# Mutating a nanobody against an arsenical resistance operon repressor

An aspartate on one helix of the target, a bacterial helix-turn-helix arsenical resistance operon repressor, sits where the CDR1 and CDR2 loops of a designed nanobody meet. All structures and binding outcomes here are predictions, with no experimental measurements behind them.

Target sequence: MEQNYKAYAKSLKVLSDETRLKIMDLLGEGELCACELLEEFSITQPTLSYHMKMLCDSGLVVSRKDGSMVKYTLNHDSLDDLKAFFKHMASGMLV

Starting nanobody: EVQLVESGGGLVQPGGSLRLSCAASGFEFDFNSMSWVRQAPGKGLEWVADIDSDGDDIYYVDSVKGRFTISRDNAKKSLYLQMNSLRAEDTAVYYCARIVPSYSSGYKIQHRGQGTLVTVSS

Modelled complex:
Amino acid sequence: MEQNYKAYAKSLKVLSDETRLKIMDLLGEGELCACELLEEFSITQPTLSYHMKMLCDSGLVVSRKDGSMVKYTLNHDSLDDLKAFFKHMASGMLV
Amino acid sequence: EVQLVESGGGLVQPGGSLRLSCAASGFEFDFNSMSWVRQAPGKGLEWVADIDSDGDDIYYVDSVKGRFTISRDNAKKSLYLQMNSLRAEDTAVYYCARIVPSYSSGYKIQHRGQGTLVTVSS
Repeated sequence: MEQNYKAYAKSLKVLSDETRLKIMDLLGEGELCACELLEEFSITQPTLSYHMKMLCDSGLVVSRKDGSMVKYTLNHDSLDDLKAFFKHMASGMLV
Repeated sequence: EVQLVESGGGLVQPGGSLRLSCAASGFEFDFNSMSWVRQAPGKGLEWVADIDSDGDDIYYVDSVKGRFTISRDNAKKSLYLQMNSLRAEDTAVYYCARIVPSYSSGYKIQHRGQGTLVTVSS
């Protein structure tokens, strides 16, 4: 299969946002719920929900339901793949 | 727990149609892109179609363009695949899936259901 440039472009567009980068960094420490994320930002719950939808839709973040609560984690498979893509570019960029 | 349950497969003649359904639970379905993948007898998995969380961005493998339509109903937490003008080469187990890109293999399946068998035979 050829390189999945559409998926990579989508991920990069989603990461091109200061708030979403901070969310990703916070999730690097482990699983968090929406309430825990809201404590770190001066944004509304609908605004956070928009960001989480963008992150989940791109595959960078995974959600799961735990009773009535939704919890979020980084999708390390997606991140590792993005790292591999960049590493390939860097090693082959001598042109 | 994440659950994906496919249904709607069956035996159909070439040129016929089937509609596959997938019921989702255990995650925020309306926040997630969804995919159909398939596995023909004795073959590896093949990605078939993607749809984003809102249904605005839709992609198909070239072999099914114009014949298959992916859709979703976020209120019912359901994913669909309308398959028209079916051919023998469409014979496969079809899986509702959550996938991520993979540099080495094109994609990796994060979650899938048990699959539903589609057999296209005259």

Numbering runs sequentially along each chain, with no antibody scheme, which makes that aspartate target Asp57. Each candidate is compared with the parent sequence, the best design so far.

## F31W and Q110M

In CDR1, Phe31 rests against target Met52, Lys53 and Cys56, while Gln110 in CDR3 hydrogen-bonds to target Asn75 and Asp77. What do tryptophan and methionine do here?

Predicted binding is greatly reduced, and no reliable complex emerges. The indole may be too bulky, and methionine cannot replace the amide's hydrogen bonds.

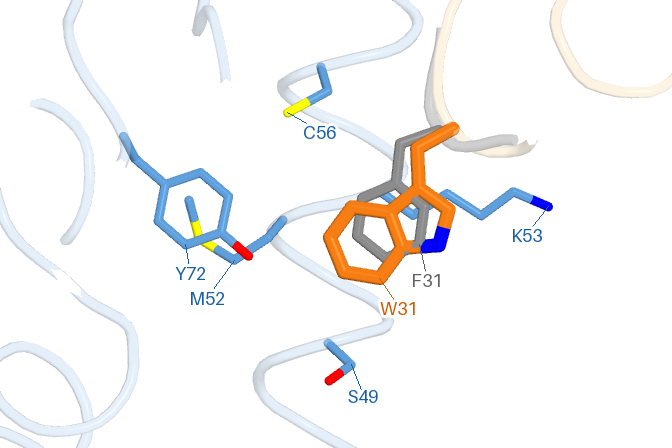
F31W is shown with the old side chain gray, the new one orange, and target residues including Met52, Lys53 and Cys56 blue. The close-ups each come from a single predicted structure, whose polar contacts are dashed; the text counts only contacts that most of the models share.

## S53K and Y59H

In CDR2, Ser53 hydrogen-bonds to target Asp57, and Tyr59 lies against target Lys6. How do lysine and histidine compare?

The candidate ranks far lower, with its placement uncertain. Lysine complements the aspartate's charge but may not fit where serine does; histidine could also contribute.

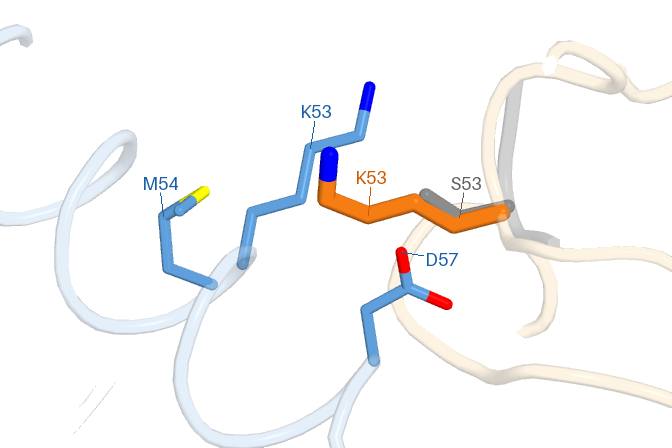
S53K is overlaid on the parent's pose beside target Lys53, Met54 and Asp57.

## F31N and D52K

Binder Phe31 covers the target's Met52 patch, and Asp52 in CDR2 sits near the like charge of target Asp57. What follows from a smaller, polar residue and a charge reversal?

The predicted effect is strongly negative, leaving no dependable structure. Losing the ring's nonpolar surface may outweigh any relief of repulsion.

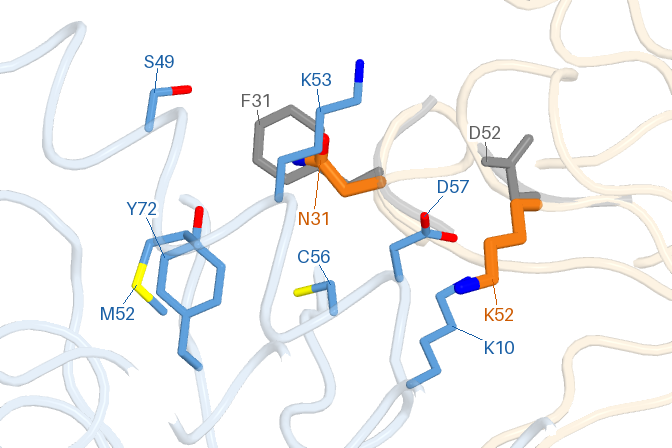
F31N and D52K are superimposed on the parent's pose near target Met52, Cys56 and Asp57.

## E28M and Y103F

Glu28 in CDR1 touches target Val70 and hydrogen-bonds to Ser63 and Tyr72; Tyr103 in CDR3 bonds to target Asp81 and His88. Do less polar side chains suit these positions?

Together they are predicted to be very damaging, and the new contacts cannot be established. Removing hydrogen-bonding groups is a plausible cause.

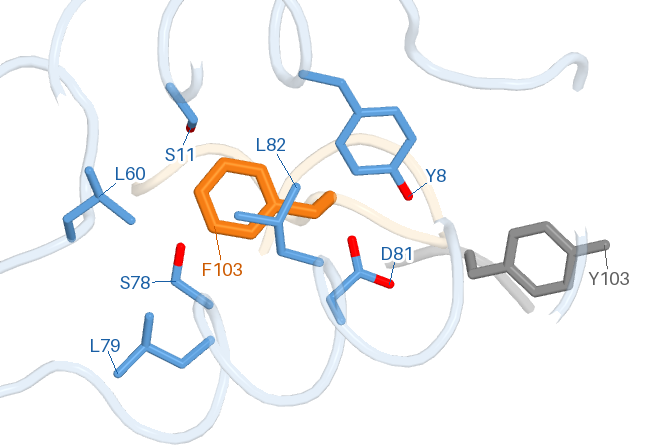
Y103F is laid onto the parent's pose among target Tyr8, Ser78 and Asp81.

## D54W and S102H

Asp54 in CDR2 forms a salt bridge with target Lys53, while Ser102 in CDR3 grazes target Tyr8 and Asp81. What happens with rings at both positions?

Predicted binding is improved, and both mutations enter the parent sequence. Trp54 lies across target Lys53, Met54 and Asp57, while His102 remains peripheral. Binder Asp30 gains a backbone hydrogen bond to target Lys53, and binder Ser33 loses its backbone bond to target Asp57. Burial of the helix surface may explain the gain, though neither mutation is tested alone.

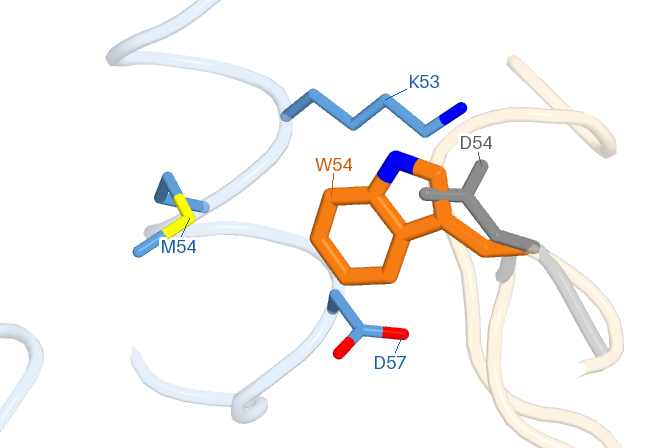
D54W appears beside target Lys53, Met54 and Asp57.

## S53R and Q110R

Binder Ser53 hydrogen-bonds to target Asp57, and binder Gln110 to target Asn75 and Asp77. How does arginine fare opposite each aspartate?

The pair is predicted to destabilize the complex severely, and no clear binding mode remains. These polar contacts may depend more on fit than on opposite charge.

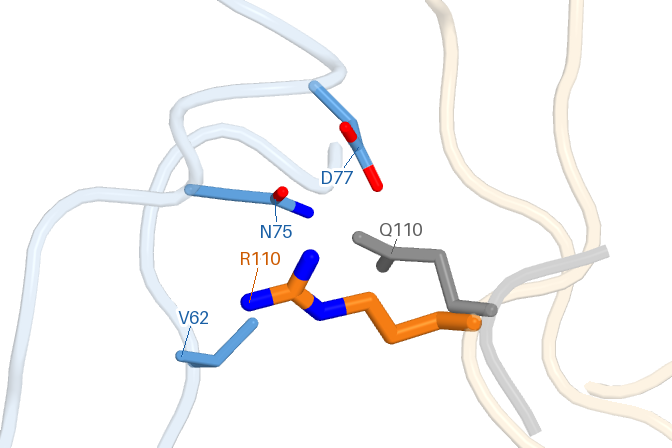
Q110R is overlaid on the parent's pose near target Val62, Asn75 and Asp77.

## N32Y and H102K

Asn32 in CDR1 brushes target Cys56, Asp57 and Ser63, and binder His102 skims target Tyr8 and Asp81. What do tyrosine and lysine bring?

Predicted binding falls sharply, without a trustworthy arrangement of the chains. The light original contacts do not explain this.

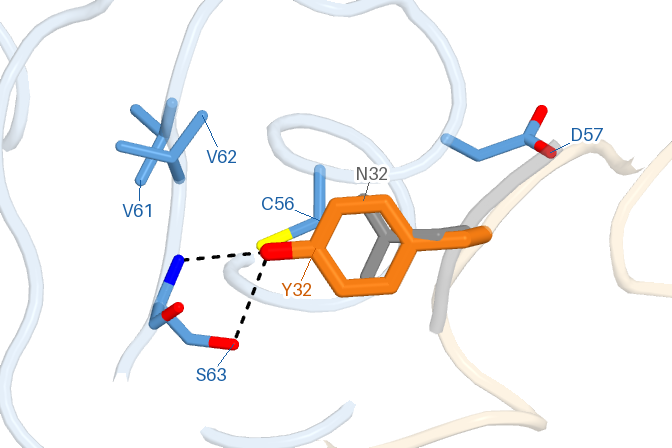
N32Y is drawn with target Cys56, Asp57 and Ser63.

## Y103H and Q110H

Binder Tyr103 now touches target Met1 and Phe85 and bonds to Asp81 and His88; binder Gln110 still engages target Asn75 and Asp77. Can histidine fill both roles?

This candidate ranks much lower, and its geometry is unresolved. Histidine may lack tyrosine's reach or misalign the bonds glutamine makes.

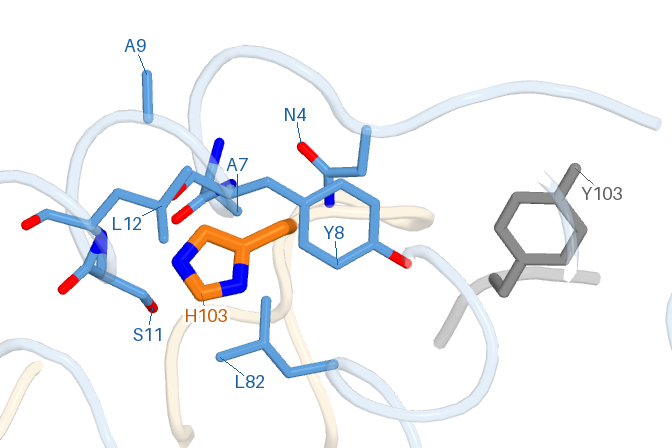
Y103H is superimposed on the parent's pose near target Ala7, Tyr8 and Ser11.

## G26D and F27Y

In CDR1, Gly26 pairs its backbone with that of target Lys65, and Phe27 lightly contacts target Ser63 and Lys65. What comes of aspartate and tyrosine?

Predicted binding is reduced. Neither new residue keeps a stable contact, and binder Glu28 loses its bonds to target Ser63 and Tyr72, although binder Ser33 and Arg98 gain hydrogen bonds. The loop probably shifts, perhaps because it needs glycine's flexibility.

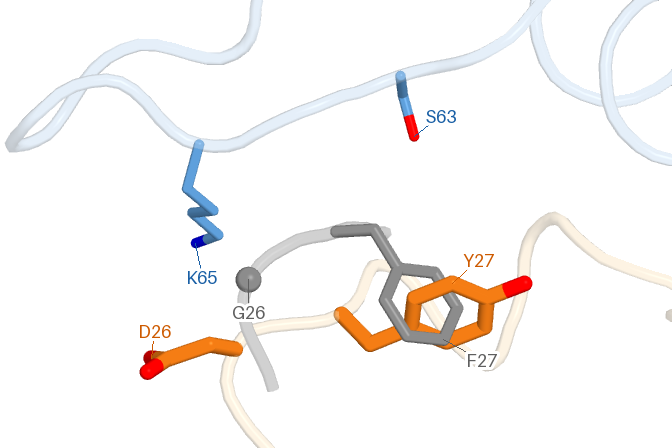
G26D and F27Y appear with target Ser63 and Lys65.

## Y59E and V100I

Binder Tyr59 leans on target Lys6, while Val100 in CDR3 just reaches target Gly59, Asn75, Asp77 and Ser78. How do an acid and an extra carbon change things?

They are predicted to be advantageous, and both are carried forward. Glu59 forms a salt bridge with target Lys6, as does the binder's own Asp57, and Ile100 settles against target Asp77 and Ser78. Binder Ser33 regains its backbone bond, while binder Lys108 loses its packing against target Asp77. Charge pairing and a closer fit may both help.

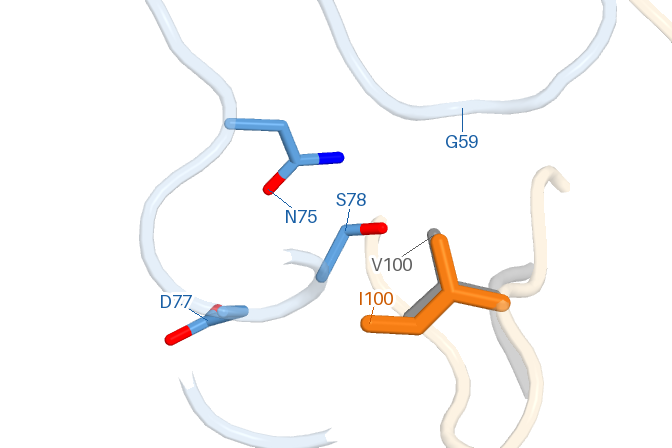
V100I is shown among target Gly59, Asn75, Asp77 and Ser78.

## F31Y and D52Y

Binder Phe31 still meets target Met52, Lys53 and Cys56, and binder Asp52 remains near target Asp57. Is tyrosine suitable at both?

The predicted effect is large and negative, with no credible docking. The added hydroxyl at 31 or the bulk at 52 could crowd the interface.

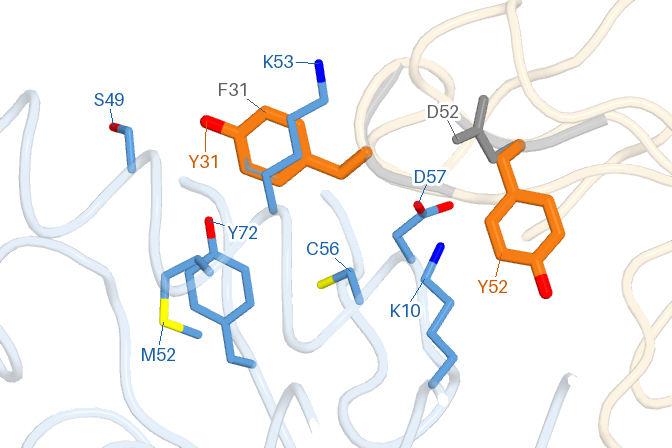
F31Y and D52Y are drawn with target Lys10, Met52, Cys56 and Asp57.

## D30E and R98I

Asp30 in CDR1 bonds through its backbone to target Lys53, whereas Arg98 in CDR3 has no lasting target contact. What do glutamate and isoleucine change?

The candidate ranks higher and becomes the parent sequence. Glu30 keeps the backbone bond and Ile98 makes no consistent contact, so the interface offers no evident explanation.

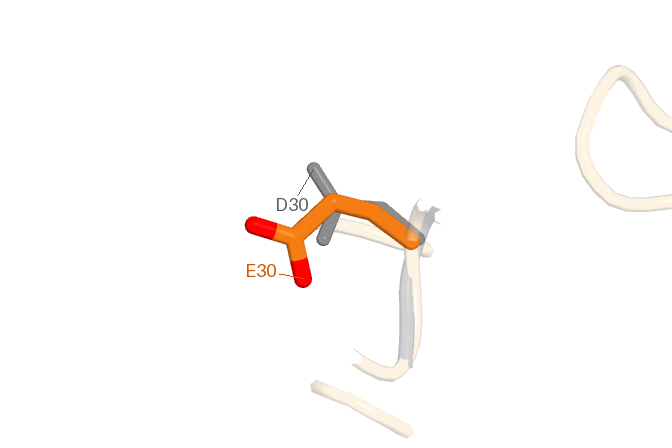
D30E is shown with no target residue near enough to draw.

## G26R and F27M

Binder Gly26 bonds to the backbone of target Lys65, and binder Phe27 skirts the same strand. How do arginine and methionine perform?

Predicted binding is much reduced. Both only graze target Lys65, the backbone bond disappears, and binder Glu28 loses its hold on target Ser63 and its packing against Tyr72. Again, altered loop shape seems likely.

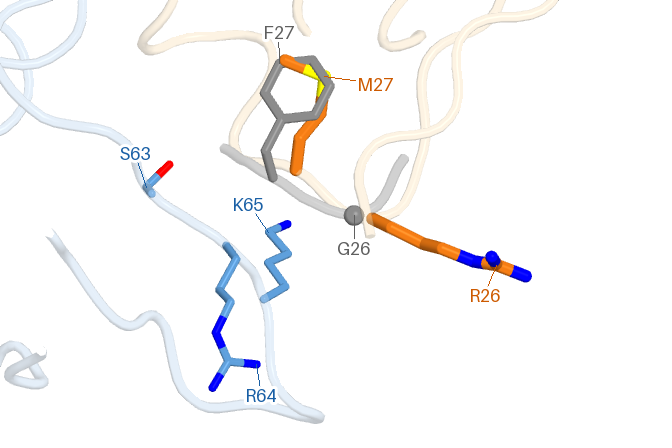
G26R and F27M appear beside target Ser63, Arg64 and Lys65.

## E28D and S53K

Binder Glu28 spans target Ser63, Val70 and Tyr72, and binder Ser53 bonds to target Asp57. What if the acid shortens and the serine becomes lysine?

The combination is predicted to be highly damaging, and its contacts remain uncertain. Aspartate may fall short, while each candidate with a long basic residue at 53 ranks far lower, hinting at crowding.

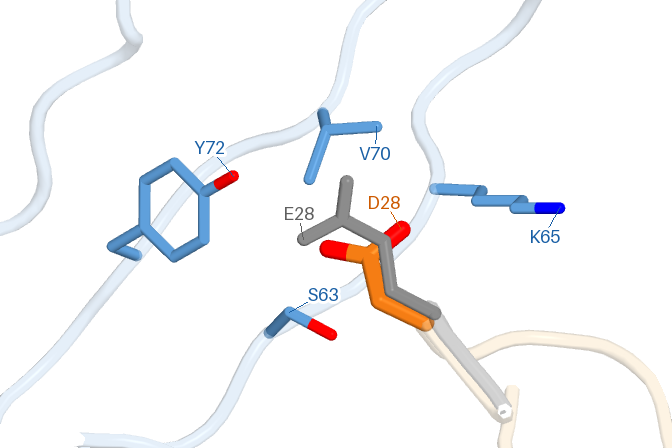
E28D is laid onto the parent's pose near target Ser63, Val70 and Tyr72.

## E30Y and I100Y

The backbone of binder Glu30 bonds to target Lys53, and binder Ile100 rests on target Asp77 and Ser78. What does a tyrosine at each do?

The candidate ranks far lower. Yet Tyr30 keeps the backbone bond, and Tyr100 adds packing against target Asn75 and a hydrogen bond to Asp77. Binder Glu28 trades target Tyr72 for a salt bridge with Lys65, binder Phe31 gains contacts, and binder Pro101 leaves target Tyr8. This rearrangement may cost more than the additions supply.

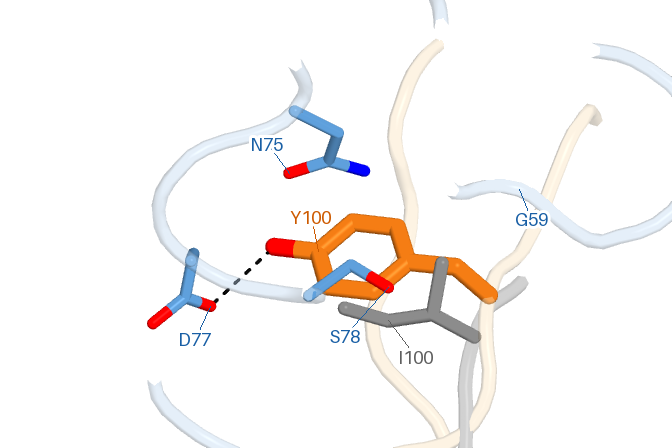
I100Y is drawn with target Asn75, Asp77 and Ser78.

## F27W and S33N

In CDR1, Phe27 brushes the target's Ser63 strand, and Ser33 hydrogen-bonds to both the backbone and side chain of target Asp57. How do larger residues fare?

They are predicted to destabilize the complex greatly. Trp27 stays marginal, Asn33 retains only the bond from its own backbone, and binder Trp54 loses target Met54. The loss of serine's hydroxyl is a likely contributor.

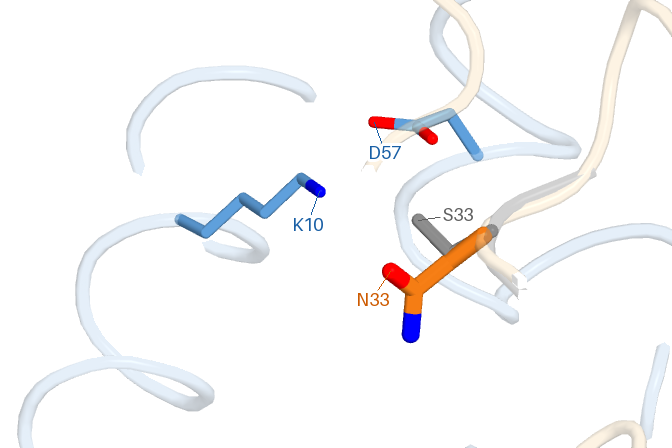
S33N appears with target Lys10 and Asp57.

## What this target wants from a binder

The best design carries D30E, D54W, Y59E, R98I, V100I and S102H, and its predicted binding is greatly improved over the start.

Final nanobody: EVQLVESGGGLVQPGGSLRLSCAASGFEFEFNSMSWVRQAPGKGLEWVADIDSWGDDIEYVDSVKGRFTISRDNAKKSLYLQMNSLRAEDTAVYYCAIIIPHYSSGYKIQHRGQGTLVTVSS

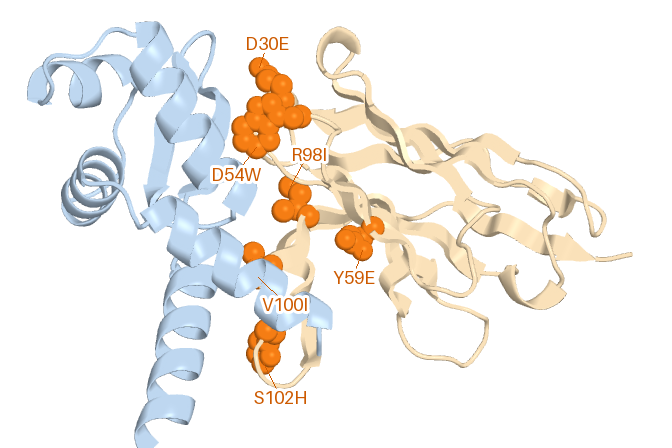
The final complex shows the target in pale blue, the binder in pale orange and the mutated side chains as orange spheres.

The predictions favor small hydrogen-bonding serines at binder positions 33 and 53 around target Asp57, with Phe31 and Trp54 covering the same helix. Binder Gly26 and Glu28 hold the target's strands. They also favor an acid at 59 facing target Lys6 and, around target Asp77, the binder's aliphatic Ile100, basic Lys108 and polar Gln110. Binder Pro101 and Tyr103 extend the interface toward target Tyr8.

Because the mutations come in pairs, individual preferences remain inferences. The predictions argue against replacing Gly26 or Phe31, putting long basic residues at 53, or disturbing the hydrogen bonds of Glu28, Ser33 and Gln110, even for an opposite charge or extra contact.